Editing a nanobody against FtsK

The target is the DNA translocase FtsK from Pseudomonadota, possibly a single domain of it.

Target sequence: APGESSGEADPMYDQAVAIVLQHRKASISLVQRHLRIGYNRAARLLEQMEKSGLVGALAANEDLSRFIL

Starting nanobody, numbered sequentially along the chain: QVQLQESGGGLVQPGGSLRLSCAASGDISNALYIGWYRQSPGKQRELVATILKDGRIVHVYSVKGRFTISRENAKNAWYLQMNSLKPEDTGVYYCHAFFGTGAESWGQGTQVTVSS

All structures here are computed, and the effect of each edit is inferred from how a structure prediction model scores the interface, not from measurement.

The first mutant carries F98I in CDR3, and predicted affinity decreases. The binder's Phe98 rests against Leu54, Ala57, Leu58 and Asn61, a largely nonpolar helical patch of the target. Isoleucine only grazes Asn61. It is also hydrophobic, but it is shorter and branches next to the backbone, which probably makes it an awkward fit. The starting design remains the current lead.

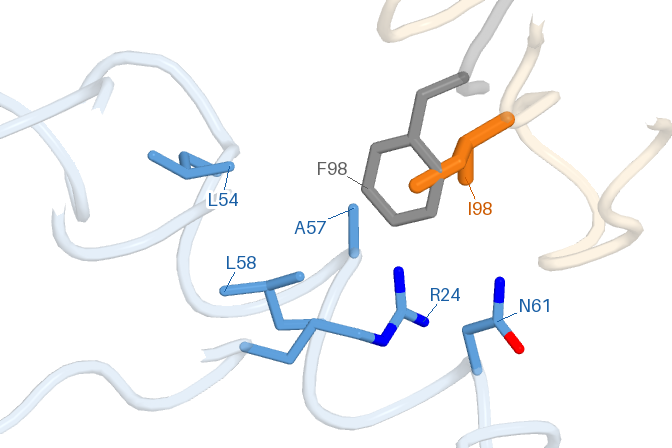
F98I near target Arg24, Leu54, Ala57, Leu58 and Asn61, with the old side chain gray, the new one orange and target residues blue. Only one of the repeated predictions is pictured each time, with dashes for its possible hydrogen bonds; some don't hold up in repeat predictions, and the text doesn't count them.

With V58I in CDR2, the modelled interaction gets stronger. The binder's valine lies against Asp14 on a target helix, and isoleucine keeps that contact while also reaching Val17. The added carbon plausibly fills a little nonpolar space while preserving valine's branching. This mutant becomes the current lead, and Ile58 is carried forward.

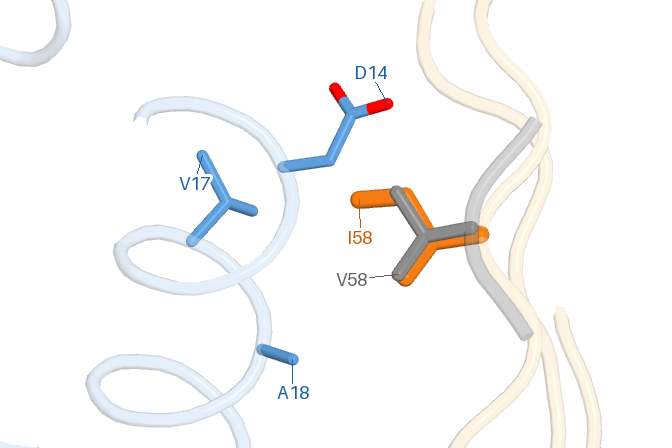
V58I beside target Asp14, Val17 and Ala18.

G102N, in CDR3, gives a poorer predicted binder. Gly102 makes a hydrogen bond through its backbone to the target's Asn61, whereas asparagine just brushes that residue. Glycine can adopt backbone angles that are difficult for other residues, and the bond may depend on that freedom.

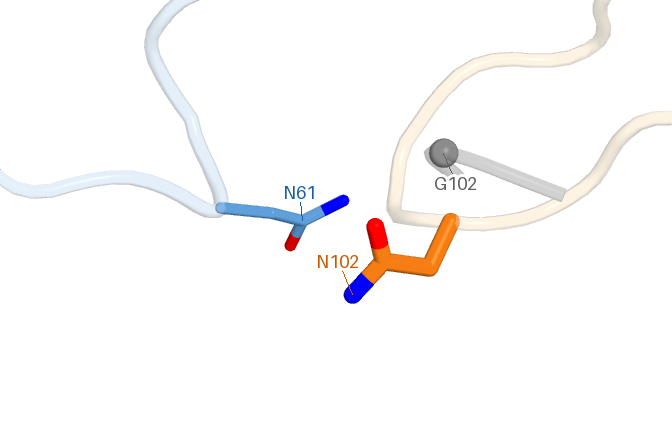
G102N near target Asn61, with the old binder overlaid on the new pose.

The predicted effect of L32F, in CDR1, is negative. Leu32 lightly touches the target's Ser52, Gly53, Leu54 and Ala57, and phenylalanine settles more firmly against Gly53 and Ala57. The contacts therefore do not explain the result, and closer packing at one position is no guarantee of a better interface overall.

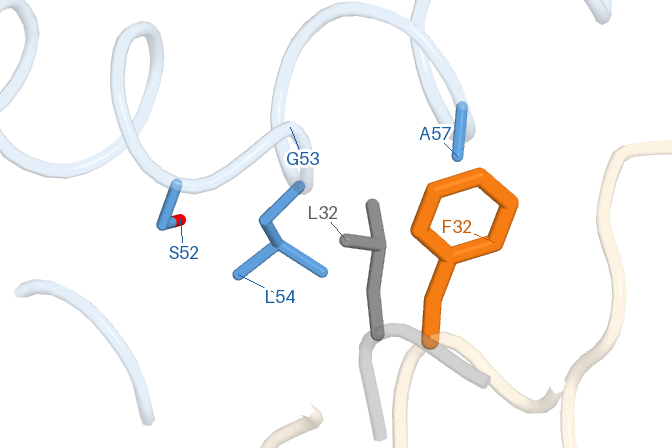
L32F with target Ser52, Gly53, Leu54 and Ala57.

T50R, in CDR2, lowers predicted affinity sharply. Thr50 sits at the edge of contact with the target's Leu21, and with arginine in its place the model cannot position the binder with confidence. A likely reason is that a long, charged side chain finds neither room nor a partner beside this hydrophobic residue.

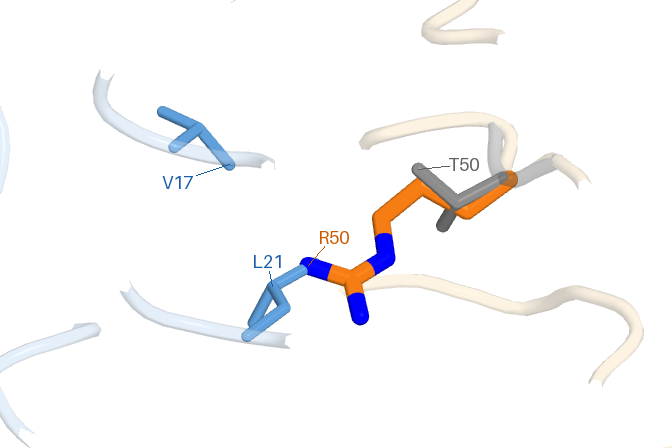
T50R near target Val17 and Leu21, with the mutant overlaid on the earlier design's pose.

The A103V mutant is inferior to the current lead by the score. Ala103, in CDR3, makes only glancing contact with the target's Leu64, and valine has no consistent target contact at all. The extra hydrophobic bulk gains no packing, and it may disturb this stretch of the loop.

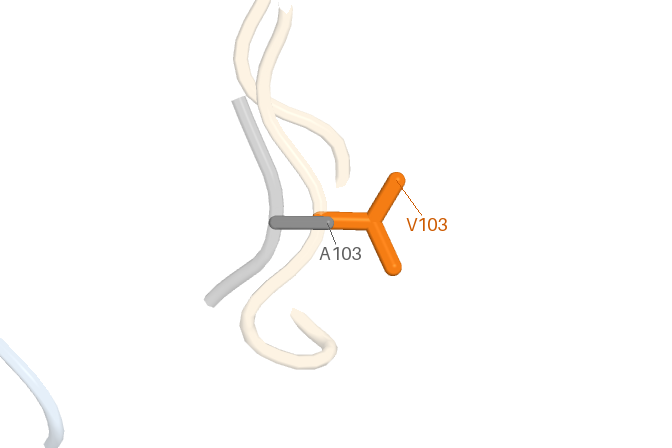
A103V with the old binder overlaid on the new pose and no target residue near enough to show.

I58F makes the modelled interaction much weaker. Ile58 of CDR2 fits against the target's Asp14 and Val17, but the phenylalanine mutant has no reliable placement on the target. A broad, rigid ring is probably the wrong shape for a space that suits isoleucine. The current lead keeps Ile58.

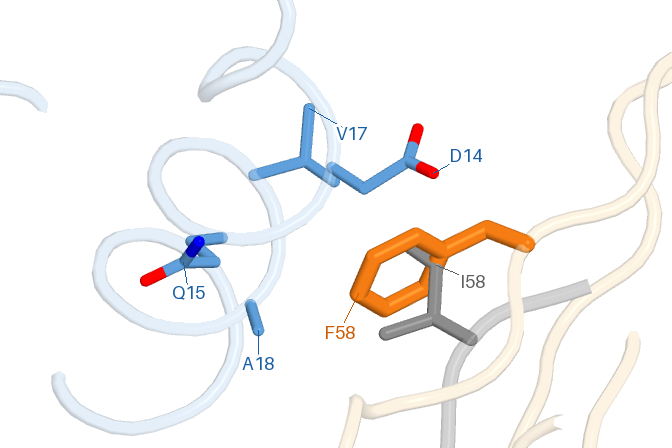
I58F alongside target Asp14, Gln15, Val17 and Ala18.

With G102Q, predicted affinity decreases. The backbone hydrogen bond from Gly102 to the target's Asn61 disappears, and glutamine finds no lasting contact of its own. The binder's Phe98 also loses its packing against Asn61, so the change reaches beyond the edited residue. A longer amide does not recover what asparagine lost.

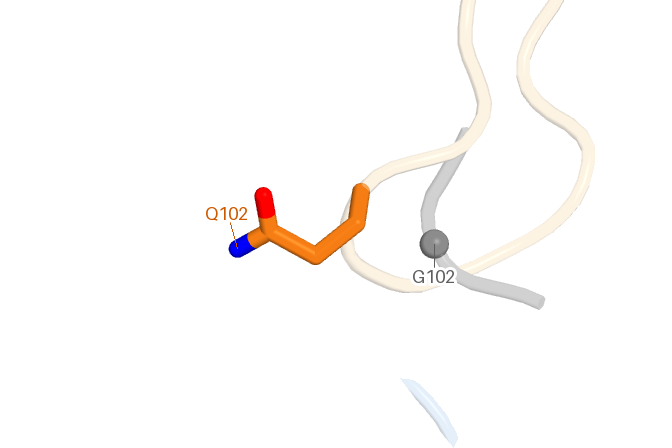
G102Q with the old binder superimposed on the new pose and no target residue within drawing range.

G102Y has a negative predicted effect. Tyrosine only skims the target's Asn61, and glycine's backbone bond is again missing. Elsewhere the binder's Thr50 gains packing against the target's Leu21, but this apparently cannot offset the loss in CDR3.

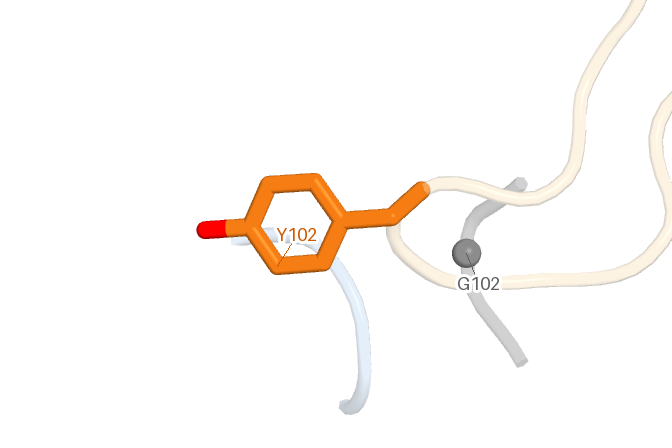
G102Y with the old binder laid over the new pose and no target residue close enough to appear.

G100L, also in CDR3, leaves predicted affinity essentially unchanged. Gly100 is in faint contact with the target's Ala57, while leucine leans on Gly53 in a target loop. This position tolerates a side chain, but the new contact brings no clear benefit, perhaps because it buries little surface. The edit is not carried forward.

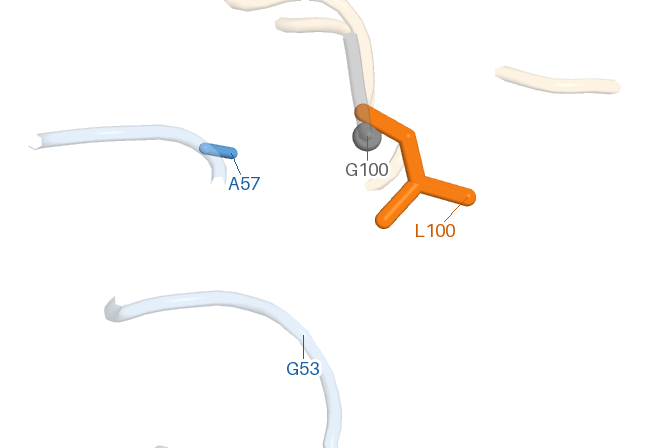
G100L next to target Gly53 and Ala57.

The L52I mutant, edited in CDR2, is a poorer predicted binder. Leu52 touches the target's Val17 only lightly in the current lead, and isoleucine does the same, so the contacts offer no explanation. Moving the branch closer to the backbone may alter how the binder's own loop sits.

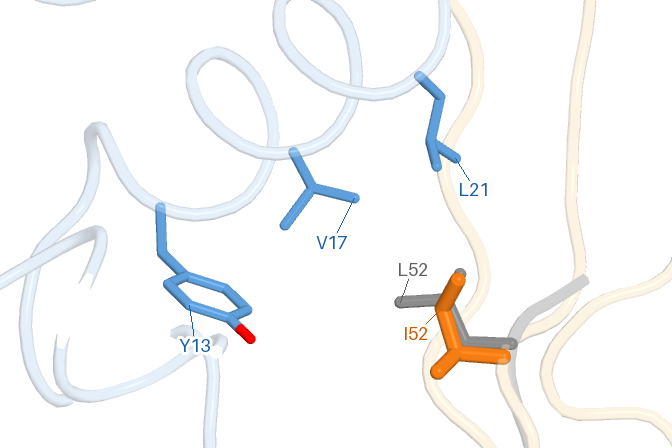
L52I near target Tyr13, Val17 and Leu21.

E104D, in CDR3, weakens the modelled interaction. Glu104 forms a salt bridge with the target's loop residue Arg24 and a hydrogen bond with Asn61. Aspartate, one carbon shorter, keeps only the salt bridge, and the binder shifts on the target. Its Leu32 now packs against target Ala57, its Phe98 trades Ala57 for Arg24, and its Gly102 loses the backbone bond to Asn61. Glutamate's length seems necessary to reach both partners at once.

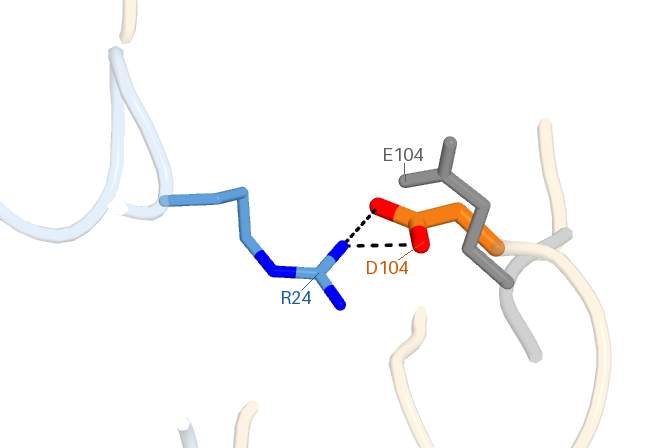
E104D with target Arg24, the old binder overlaid on the new pose.

For E104Q, the predicted effect is strongly negative. Glutamine has nearly the same length as glutamate but no charge, and it holds on to neither Arg24 nor Asn61 of the target. Since aspartate keeps the salt bridge and costs less, the comparison suggests that charge matters most here, with reach second.

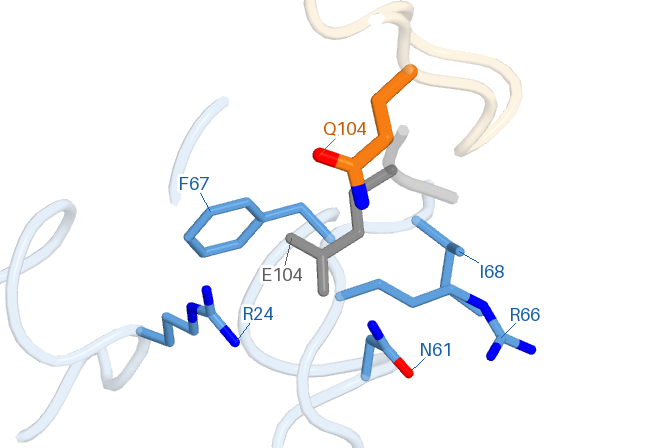
E104Q with target Arg24, Asn61, Arg66, Phe67 and Ile68.

G102L is inferior by the score. Leucine makes no stable target contact in place of glycine's backbone bond to Asn61, the binder moves, and its Phe98 also comes away from Asn61. Amide, aromatic and aliphatic side chains all forfeit the same bond, which points to a need for glycine's small size or flexibility.

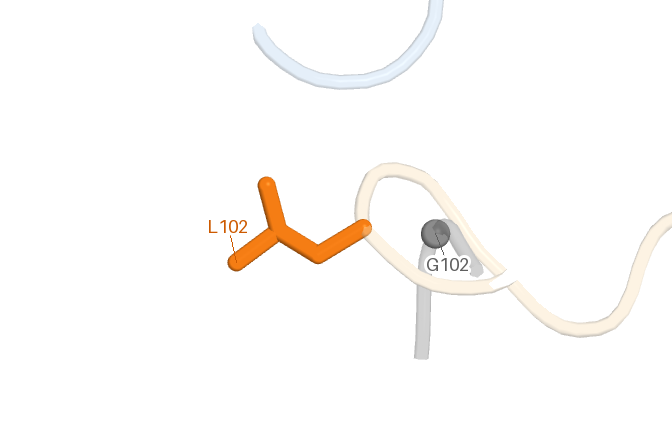
G102L with the old binder set on the new pose and no target residue near enough to draw.

Predicted affinity decreases with F99Y, in CDR3. Phe99 just reaches the target's Ala57, and tyrosine has no persistent target contact. Although the edit adds only a hydroxyl group, the binder repositions, and both Phe98's packing and Gly102's backbone bond to the target's Asn61 are lost. Phe99 may help by holding the loop in shape for its neighbours.

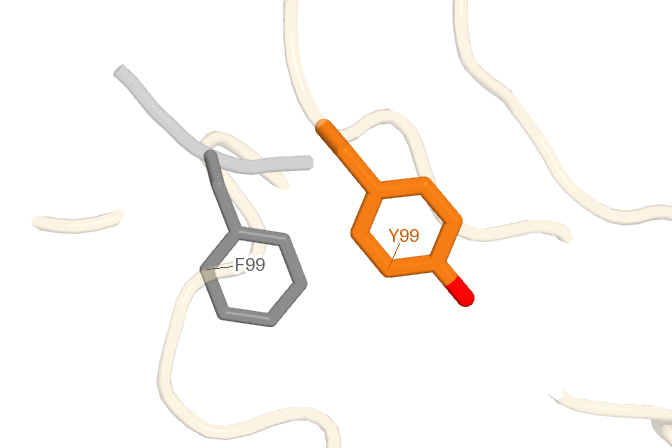
F99Y, with no target residue close enough to be shown.

F98M yields a better predicted binder. In the current lead, Phe98 of CDR3 lies against the target's Ala57, Leu58 and Asn61. Methionine retains only the packing on Asn61, while the binder's Leu32 gains packing on target Gly53. These contacts alone do not account for the improvement. A long, flexible, unbranched side chain may let the loops settle in a way that neither the ring nor the shorter, branched isoleucine allows. This mutant, with Ile58 and Met98, becomes the current lead.

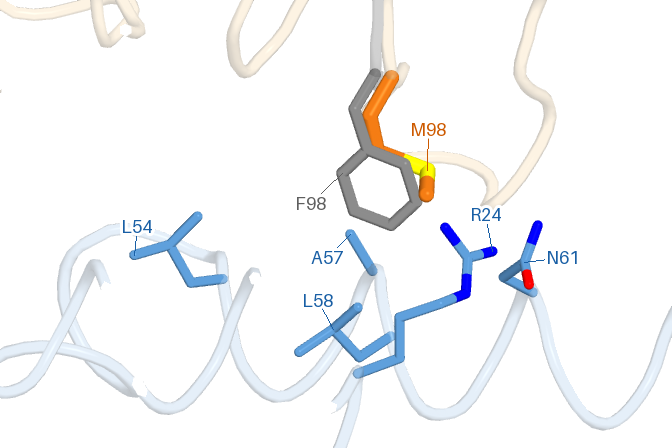
F98M with target Arg24, Leu54, Ala57, Leu58 and Asn61.

With I58L, in CDR2, predicted affinity falls steeply. Leucine keeps isoleucine's contacts with the target's Asp14 and Val17 and adds Ala18, so lost contact is not the explanation. Valine and isoleucine both branch at the beta carbon, while leucine and phenylalanine, which both fare far worse, branch further out. The site may need that early branch, for fit or to support the binder's strand. Ile58 stays.

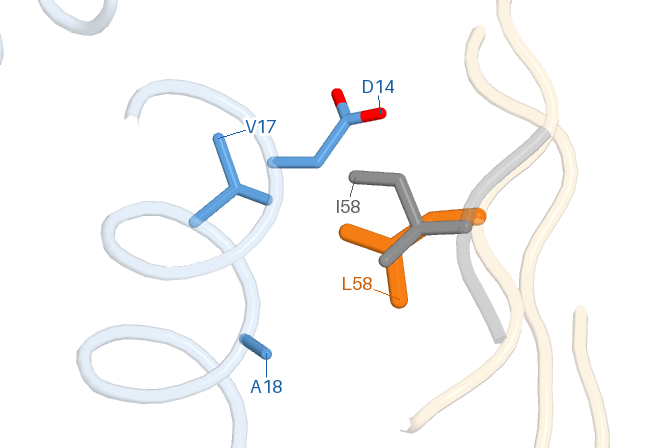
I58L beside target Asp14, Val17 and Ala18.

The best design overall carries V58I and F98M. It is a much better predicted binder than the starting nanobody, and its interface is modelled with confidence.

Final sequence: QVQLQESGGGLVQPGGSLRLSCAASGDISNALYIGWYRQSPGKQRELVATILKDGRIIHVYSVKGRFTISRENAKNAWYLQMNSLKPEDTGVYYCHAMFGTGAESWGQGTQVTVSS

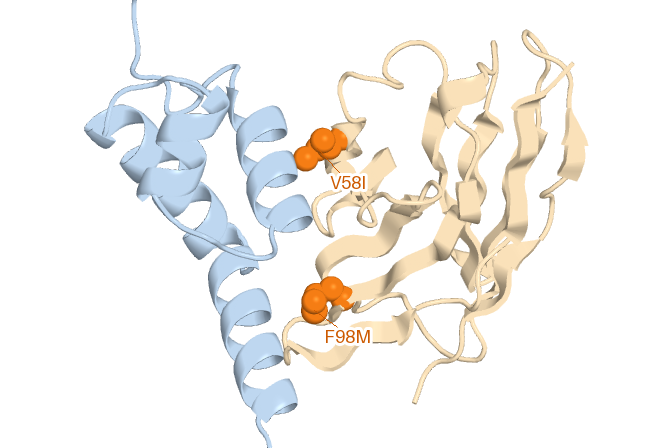
The whole final complex, with the target pale blue, the binder pale orange and the side chains that differ from the start as orange spheres.

Against this target, the predictions favor close nonpolar packing framed by precise polar contacts. Along the target helix that includes Tyr13 to Gln22, the binder's Ile58 covers Asp14 and Val17, and its Tyr33, Leu47 and Thr50 gather around Leu21. The binder's Arg56 lies against target Tyr13 and forms a salt bridge with Asp14, while framework residues Arg45 and Leu47 make backbone hydrogen bonds to target Gln22. Of these binder positions, only 50 and 58 are tested by edits. Position 58 does best with the beta-branched isoleucine, and position 50 much prefers threonine to arginine.

On the neighbouring surface, the binder's Leu32 packs against target Gly53 and Leu54, and CDR3 converges on target Asn61. Here the predictions favor flexible methionine at 98, glycine at 102 for its backbone bond, and glutamate at 104, with the charge to pair with target Arg24 and the length to reach Asn61.

The changes most worth avoiding, by these predictions, are arginine at 50, leucine or phenylalanine at 58, and loss of the charge at 104. Replacing Gly102, shortening Glu104 or placing isoleucine at 98 is also unfavorable. Even lightly touching binder residues deserve care, since modest edits at 32, 52, 99 and 103 all lower predicted affinity, and leucine at 100 adds nothing clear.